The target is a PAS domain-containing protein from Rhodospirillales, and its partner here is a designed minibinder of 77 residues.

Target sequence: MADFKPHGTRLLSLPLEELKSADLISALDLWRSWCGDRVAPVWADVTLSAFPSKLLPMTTVVDVIDGGKDFKYRYWGSDLSRLFKREETGLLLSEHVVNQSGHIRFSQFWEVVVQIRPLVFMTIFERVEGVMAEKVNLRLPVVDEAGAVDKIISLSIMDRIGIQDFDDLSDHWQVEIAG

Starting binder sequence: MMTKEEEEEYKQLQKEEKQLKEEAQEMVQELRKSGGPSPEMREEAQKLARALQDVTQMIVNIEVRFKKDYNFFLLLI

The site has two main parts. The binder's first two helices lie against the target helix that runs from about Q100 to Q115. Its short third helix and tail reach into a pocket between target helices and strands, lined by W76, L80, F84, M158 and F166. All structures and outcomes here are computed rather than measured, with each change judged by how a predictive model rates the interface.

What happens with V to M at position 28, in the binder's first helix? The candidate ranks worse than the starting design, which remains the running best. Valine rests against target G67 and V113, and the longer methionine also reaches V114. Contacts shift elsewhere too, with binder P37 leaving target I116 and the binder's last residue losing a backbone hydrogen bond to target R139. The extra length may disturb how the binder sits.

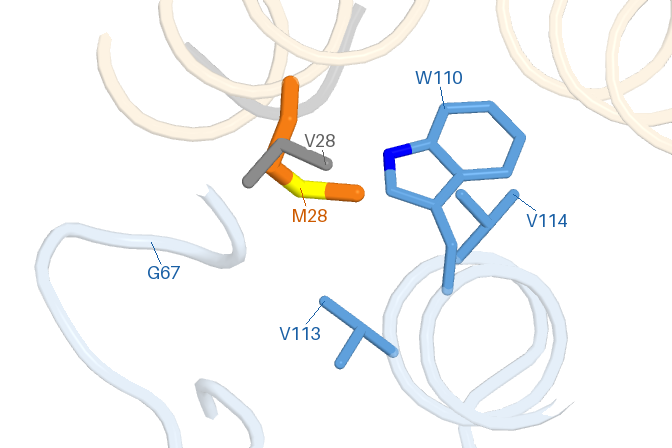
V to M at position 28 near target G67, V113 and V114, with the old side chain gray, the new one orange and target residues blue. Each close-up shows one of several predicted models, with close polar atoms joined by dashes; the discussion ignores those that don't recur across predictions.

How does L to Y at position 76, in the third helix, compare? It ranks about the same and is not kept. Leucine lies against target K135, M158 and F166. Tyrosine keeps K135 and trades the others for T123, while the backbone hydrogen bond moves from target N137 to K135. The gains and losses appear to cancel.

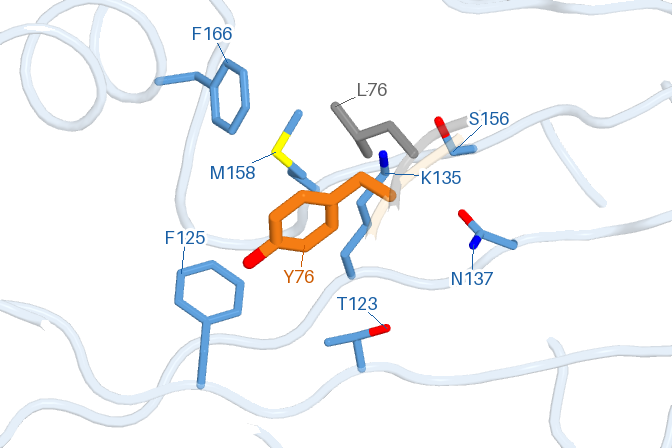
L to Y at position 76, with target T123, K135, N137, M158 and F166.

What about Q to R at position 25 in the first helix, with Q to R at 46 and A to G at 49 in the second? Predicted binding is weaker, and the running best stands. Position 25 stays against target K69, now placing a positive charge beside a lysine, and position 46 remains marginal. Glycine gives up alanine's packing on target W110 and E111 and tends to destabilize helices. Any of these changes could contribute.

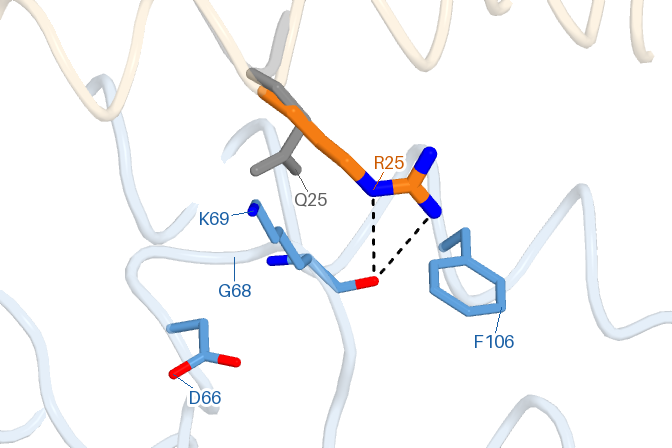
Q to R at position 25, with target D66, G68, K69 and F106.

What comes of N to D at position 61 in the second helix, F to K at 73 in the third, and I to L at 77 at the tip of the tail? The calculation favors this candidate, and all three changes enter the running best. Position 61 only grazes target T9 either way. Lysine keeps phenylalanine's contacts with target F84 and F166, leaves S170, and both touches L83 and hydrogen bonds to its backbone. Leucine stays among target W76, L80 and F84, exchanging T60 for R105. A better fit in the pocket is plausible, but no single change can take the credit.

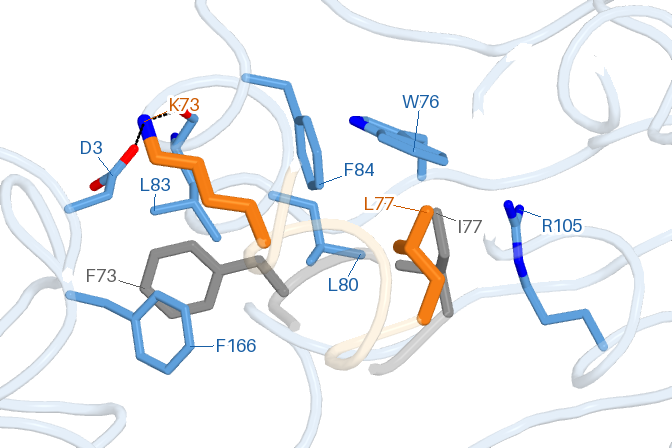
I to L at position 77 and F to K at 73, with target W76, L80, L83, F84, R105 and F166.

How does the binder fare with Q to L at position 46 and Q to F at 53, both in the second helix, plus L to D at 77? It ranks far worse, and none is kept. Leucine 46 settles against target Q115, while phenylalanine 53 replaces a hydrogen bond to target S13 with packing on L11, L12, Q108 and F121. Aspartate 77 forms a salt bridge with target R105 but abandons W76, L80 and F84. Putting a charge in that oily pocket is the likeliest cost, though it is not tested alone.

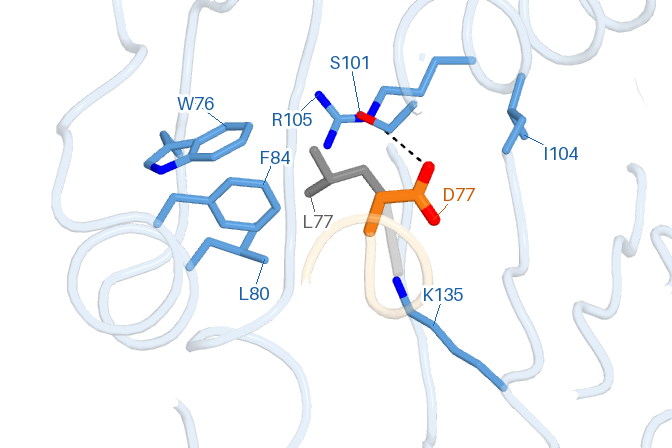
L to D at position 77, with target W76, L80, F84 and R105.

What follows from I to K at position 59 in the second helix, K to E at 67 in the next loop, and F to G at 72 in the third helix? The set is computed to be unfavorable and is dropped. Glutamate 67 finds target Q100, but lysine 59 only brushes H103, where isoleucine packed, and glycine 72 loses phenylalanine's contact with target P6. Binder E17 also lets go of H103. The lost hydrophobic packing may outweigh the new contact.

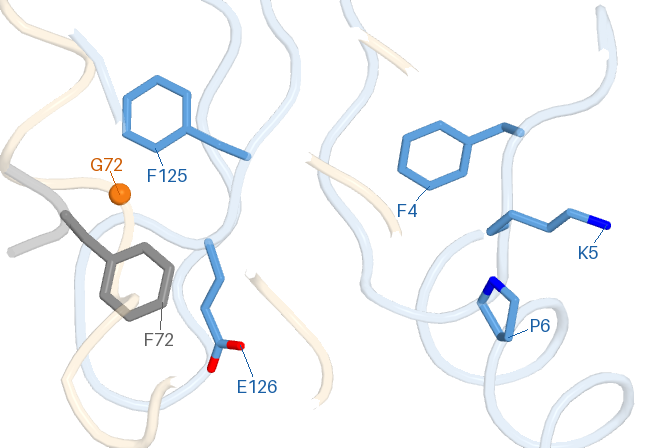
F to G at position 72, with target F4, P6 and F125.

What is the effect of P to V at position 37, in the loop between the first two helices? Predicted affinity is lower, so proline stays. Its ring rests on target I116, which valine scarcely reaches, and nearby binder R42 loses its hydrogen bonds to target Q115. Proline's rigidity probably holds this turn in position.

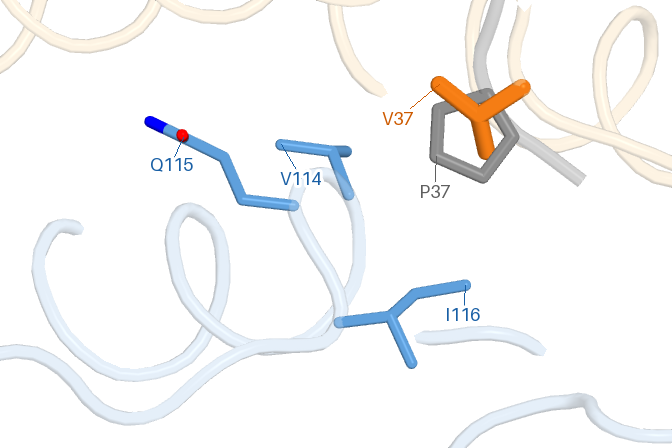
P to V at position 37, with target V114, Q115 and I116.

Where does Q to A at position 46, in the second helix, leave the design? Its ranking is essentially unchanged, and the running best keeps glutamine. Both side chains only skim target Q115, so trimming this one seems to remove little that the interface uses.

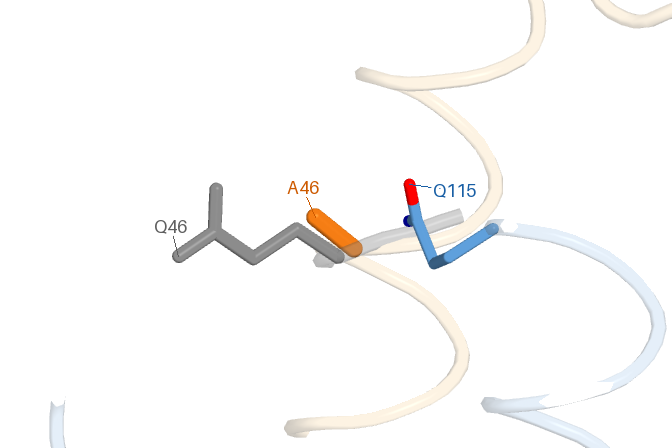
Q to A at position 46, beside target Q115.

What about M to Q at position 27 in the first helix, with D to Y at 61 and V to L at 64 in the second? The calculation disfavors them, and they are set aside. Methionine lies against target W110 and V114, whereas the polar glutamine hardly meets W110. The larger residues at 61 and 64 make only glancing contact around target T9, and binder Q57 loses its hydrogen bond to that residue's backbone. The cost could arise at either place.

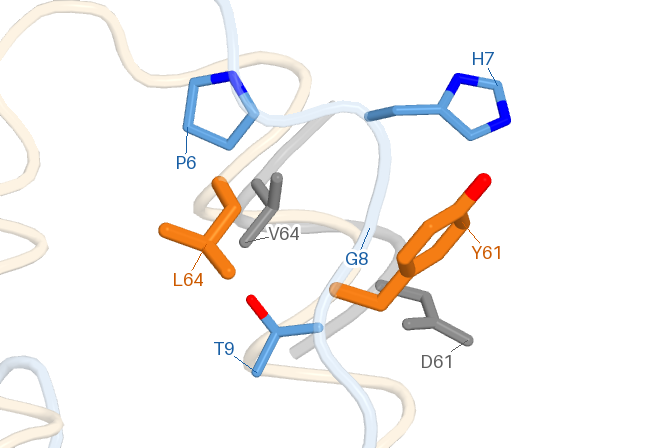
V to L at position 64 and D to Y at 61, with target P6, H7, G8 and T9.

How does L to F at position 76, in the third helix, turn out? It ranks worse, and leucine remains. In the running best, leucine touches target M58, L83, M158 and F166. Phenylalanine keeps M158 and F166 and turns toward F125, K135 and W173, while binder L75 loses F125. Since tyrosine made little difference in the starting design, an aromatic ring alone does not explain the decline, and the contacts leave the cause unclear.

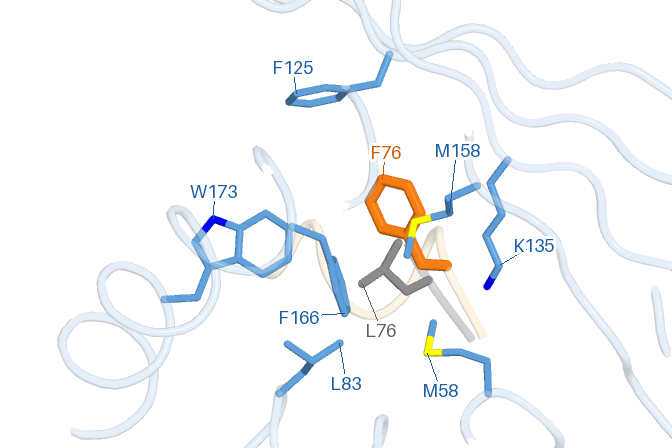
L to F at position 76, with target M58, L83, F125, M158, F166 and W173.

What does K to L at position 73, also in the third helix, do? Predicted binding is about as strong as before, and lysine is retained. Leucine touches target F84 but gives up F166 and L83, including the hydrogen bond. That suggests neither this bond nor the positive charge is essential to the earlier gain.

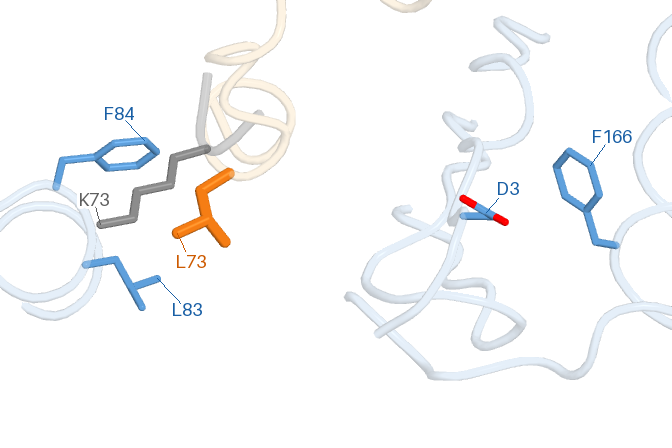
K to L at position 73, with target L83, F84 and F166.

And V to G at position 60, in the second helix? This change is computed to be unfavorable and is not carried forward. Valine sits against target I104, while glycine merely comes near Q100. Removing the side chain probably leaves a gap and makes the helix more flexible.

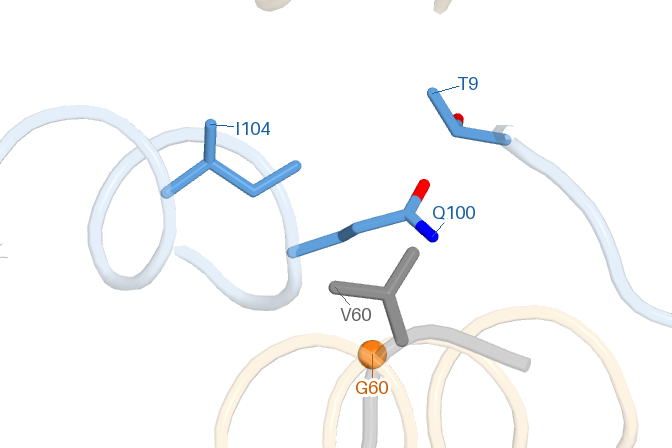
V to G at position 60, with target T9, Q100 and I104.

What results from T to L at position 56, one turn earlier in that helix? Predicted affinity is higher, and the candidate becomes the running best. Both residues contact target H103 and I104, but leucine offers more nonpolar surface and suits a helix better, which may explain the gain. Elsewhere, binder V60 comes off target I104, and binder R32 gains a hydrogen bond to the backbone of target D66.

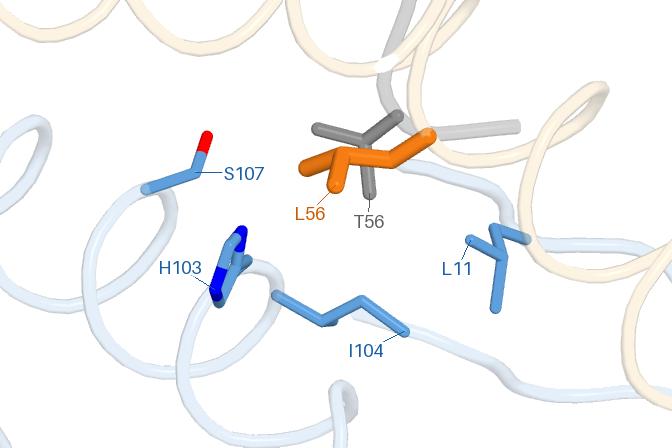
T to L at position 56, with target L11, H103, I104 and S107.

How do Y to F at position 10 in the first helix, M to D at 41 in the second, and N to S at 71 just before the third fare together? The candidate ranks worse and is discarded. Positions 10 and 71 lose faint contacts with target Q100 and V175, respectively, and aspartate 41 gives up methionine's packing on target V114. That is the clearest local loss, but the whole binder also shifts, so the cause is uncertain.

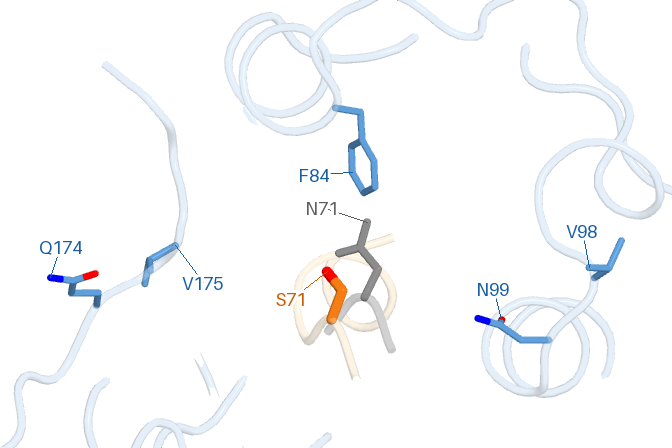
N to S at position 71, with target N99, Q174 and V175.

What happens with Q to H at position 29, in the first helix? The calculation shows no real preference, so glutamine stays. It just reaches target K69, and histidine makes no lasting contact, as might be expected at the rim of the interface.

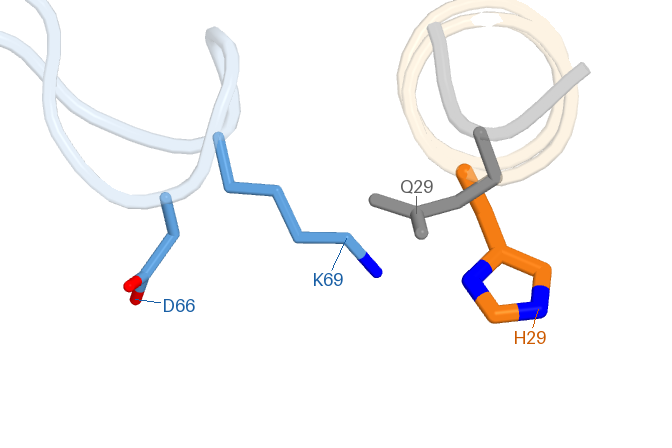
Q to H at position 29, with target D66 and K69.

What comes of L to W at position 52, in the second helix? The candidate ranks better and takes over as the running best. Leucine contacts target S107, while tryptophan also spans F106 and W110. Its broad ring likely fills the space beside these aromatic residues more completely.

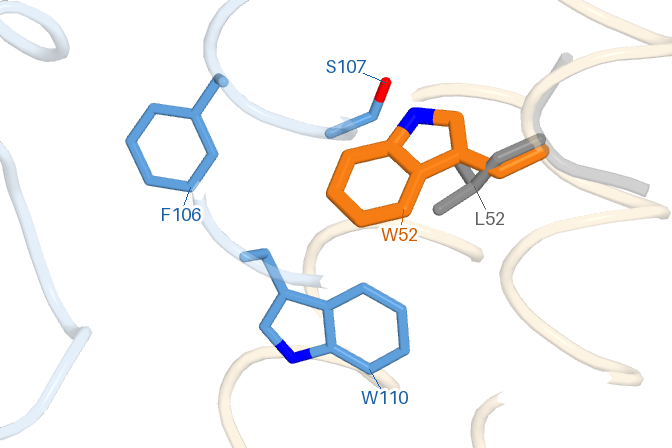
L to W at position 52, with target F106, S107 and W110.

What about E to R at position 17, Q to A at 53 and F to L at 72, in the first, second and third helices respectively? Predicted affinity holds roughly level, and the running best is unchanged. Arginine keeps glutamate's packing and hydrogen bonding with target H103, and leucine touches target F125, L169 and W173 as phenylalanine now does. Alanine loses target L11, L12 and S13. Each change may be tolerated, or their effects may offset one another.

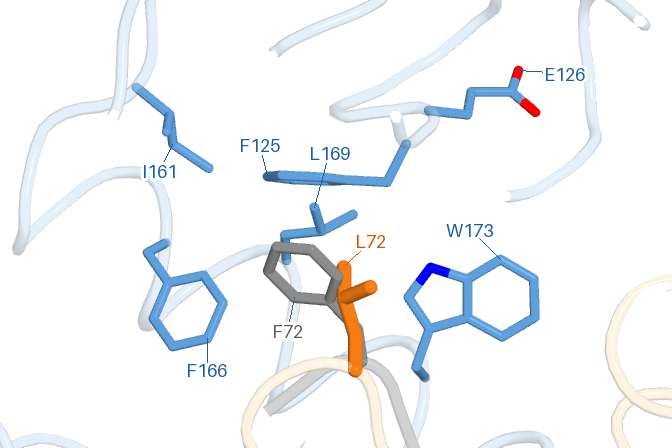
F to L at position 72, with target F125, L169 and W173.

The best design overall carries L to W at position 52, T to L at 56, N to D at 61, F to K at 73 and I to L at 77. It ranks far better than the start, and its interface is predicted with confidence. In this model, binder D61 also forms a salt bridge with target R10.

Final binder sequence: MMTKEEEEEYKQLQKEEKQLKEEAQEMVQELRKSGGPSPEMREEAQKLARAWQDVLQMIVDIEVRFKKDYNFKLLLL

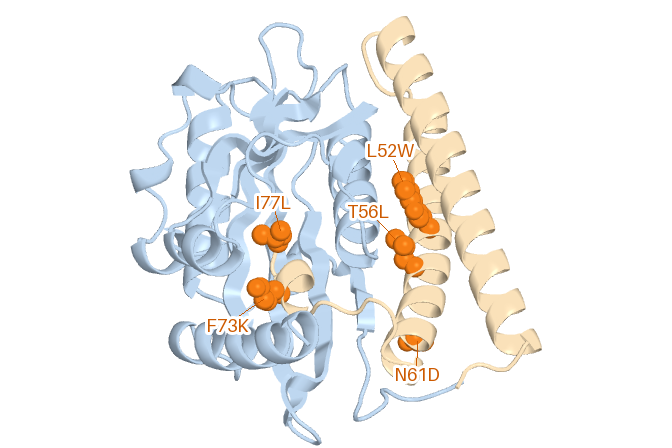
The final complex, with the target pale blue, the binder pale orange and the side chains that differ from the start shown as orange spheres.

What, then, does this target want from a binder? Along its helix, the predictions favor close hydrophobic packing: tryptophan at binder position 52 against target F106 and W110, and leucine at 56 against H103 and I104. They prefer valine to methionine at 28, valine to glycine at 60, and proline to valine at 37, next to target I116. Binder R42 and Q57 add hydrogen bonds around this core.

In the pocket, the predictions favor a nonpolar residue at binder position 77 against target W76, L80 and F84, and neither aromatic tried at 76 improves on leucine. Position 73 accepts lysine or leucine, and rim positions 29 and 46 appear to have some freedom. The calculation disfavors candidates that place a charge at 77 or swap packing side chains for glycine or polar residues, although most of that evidence comes from combined changes.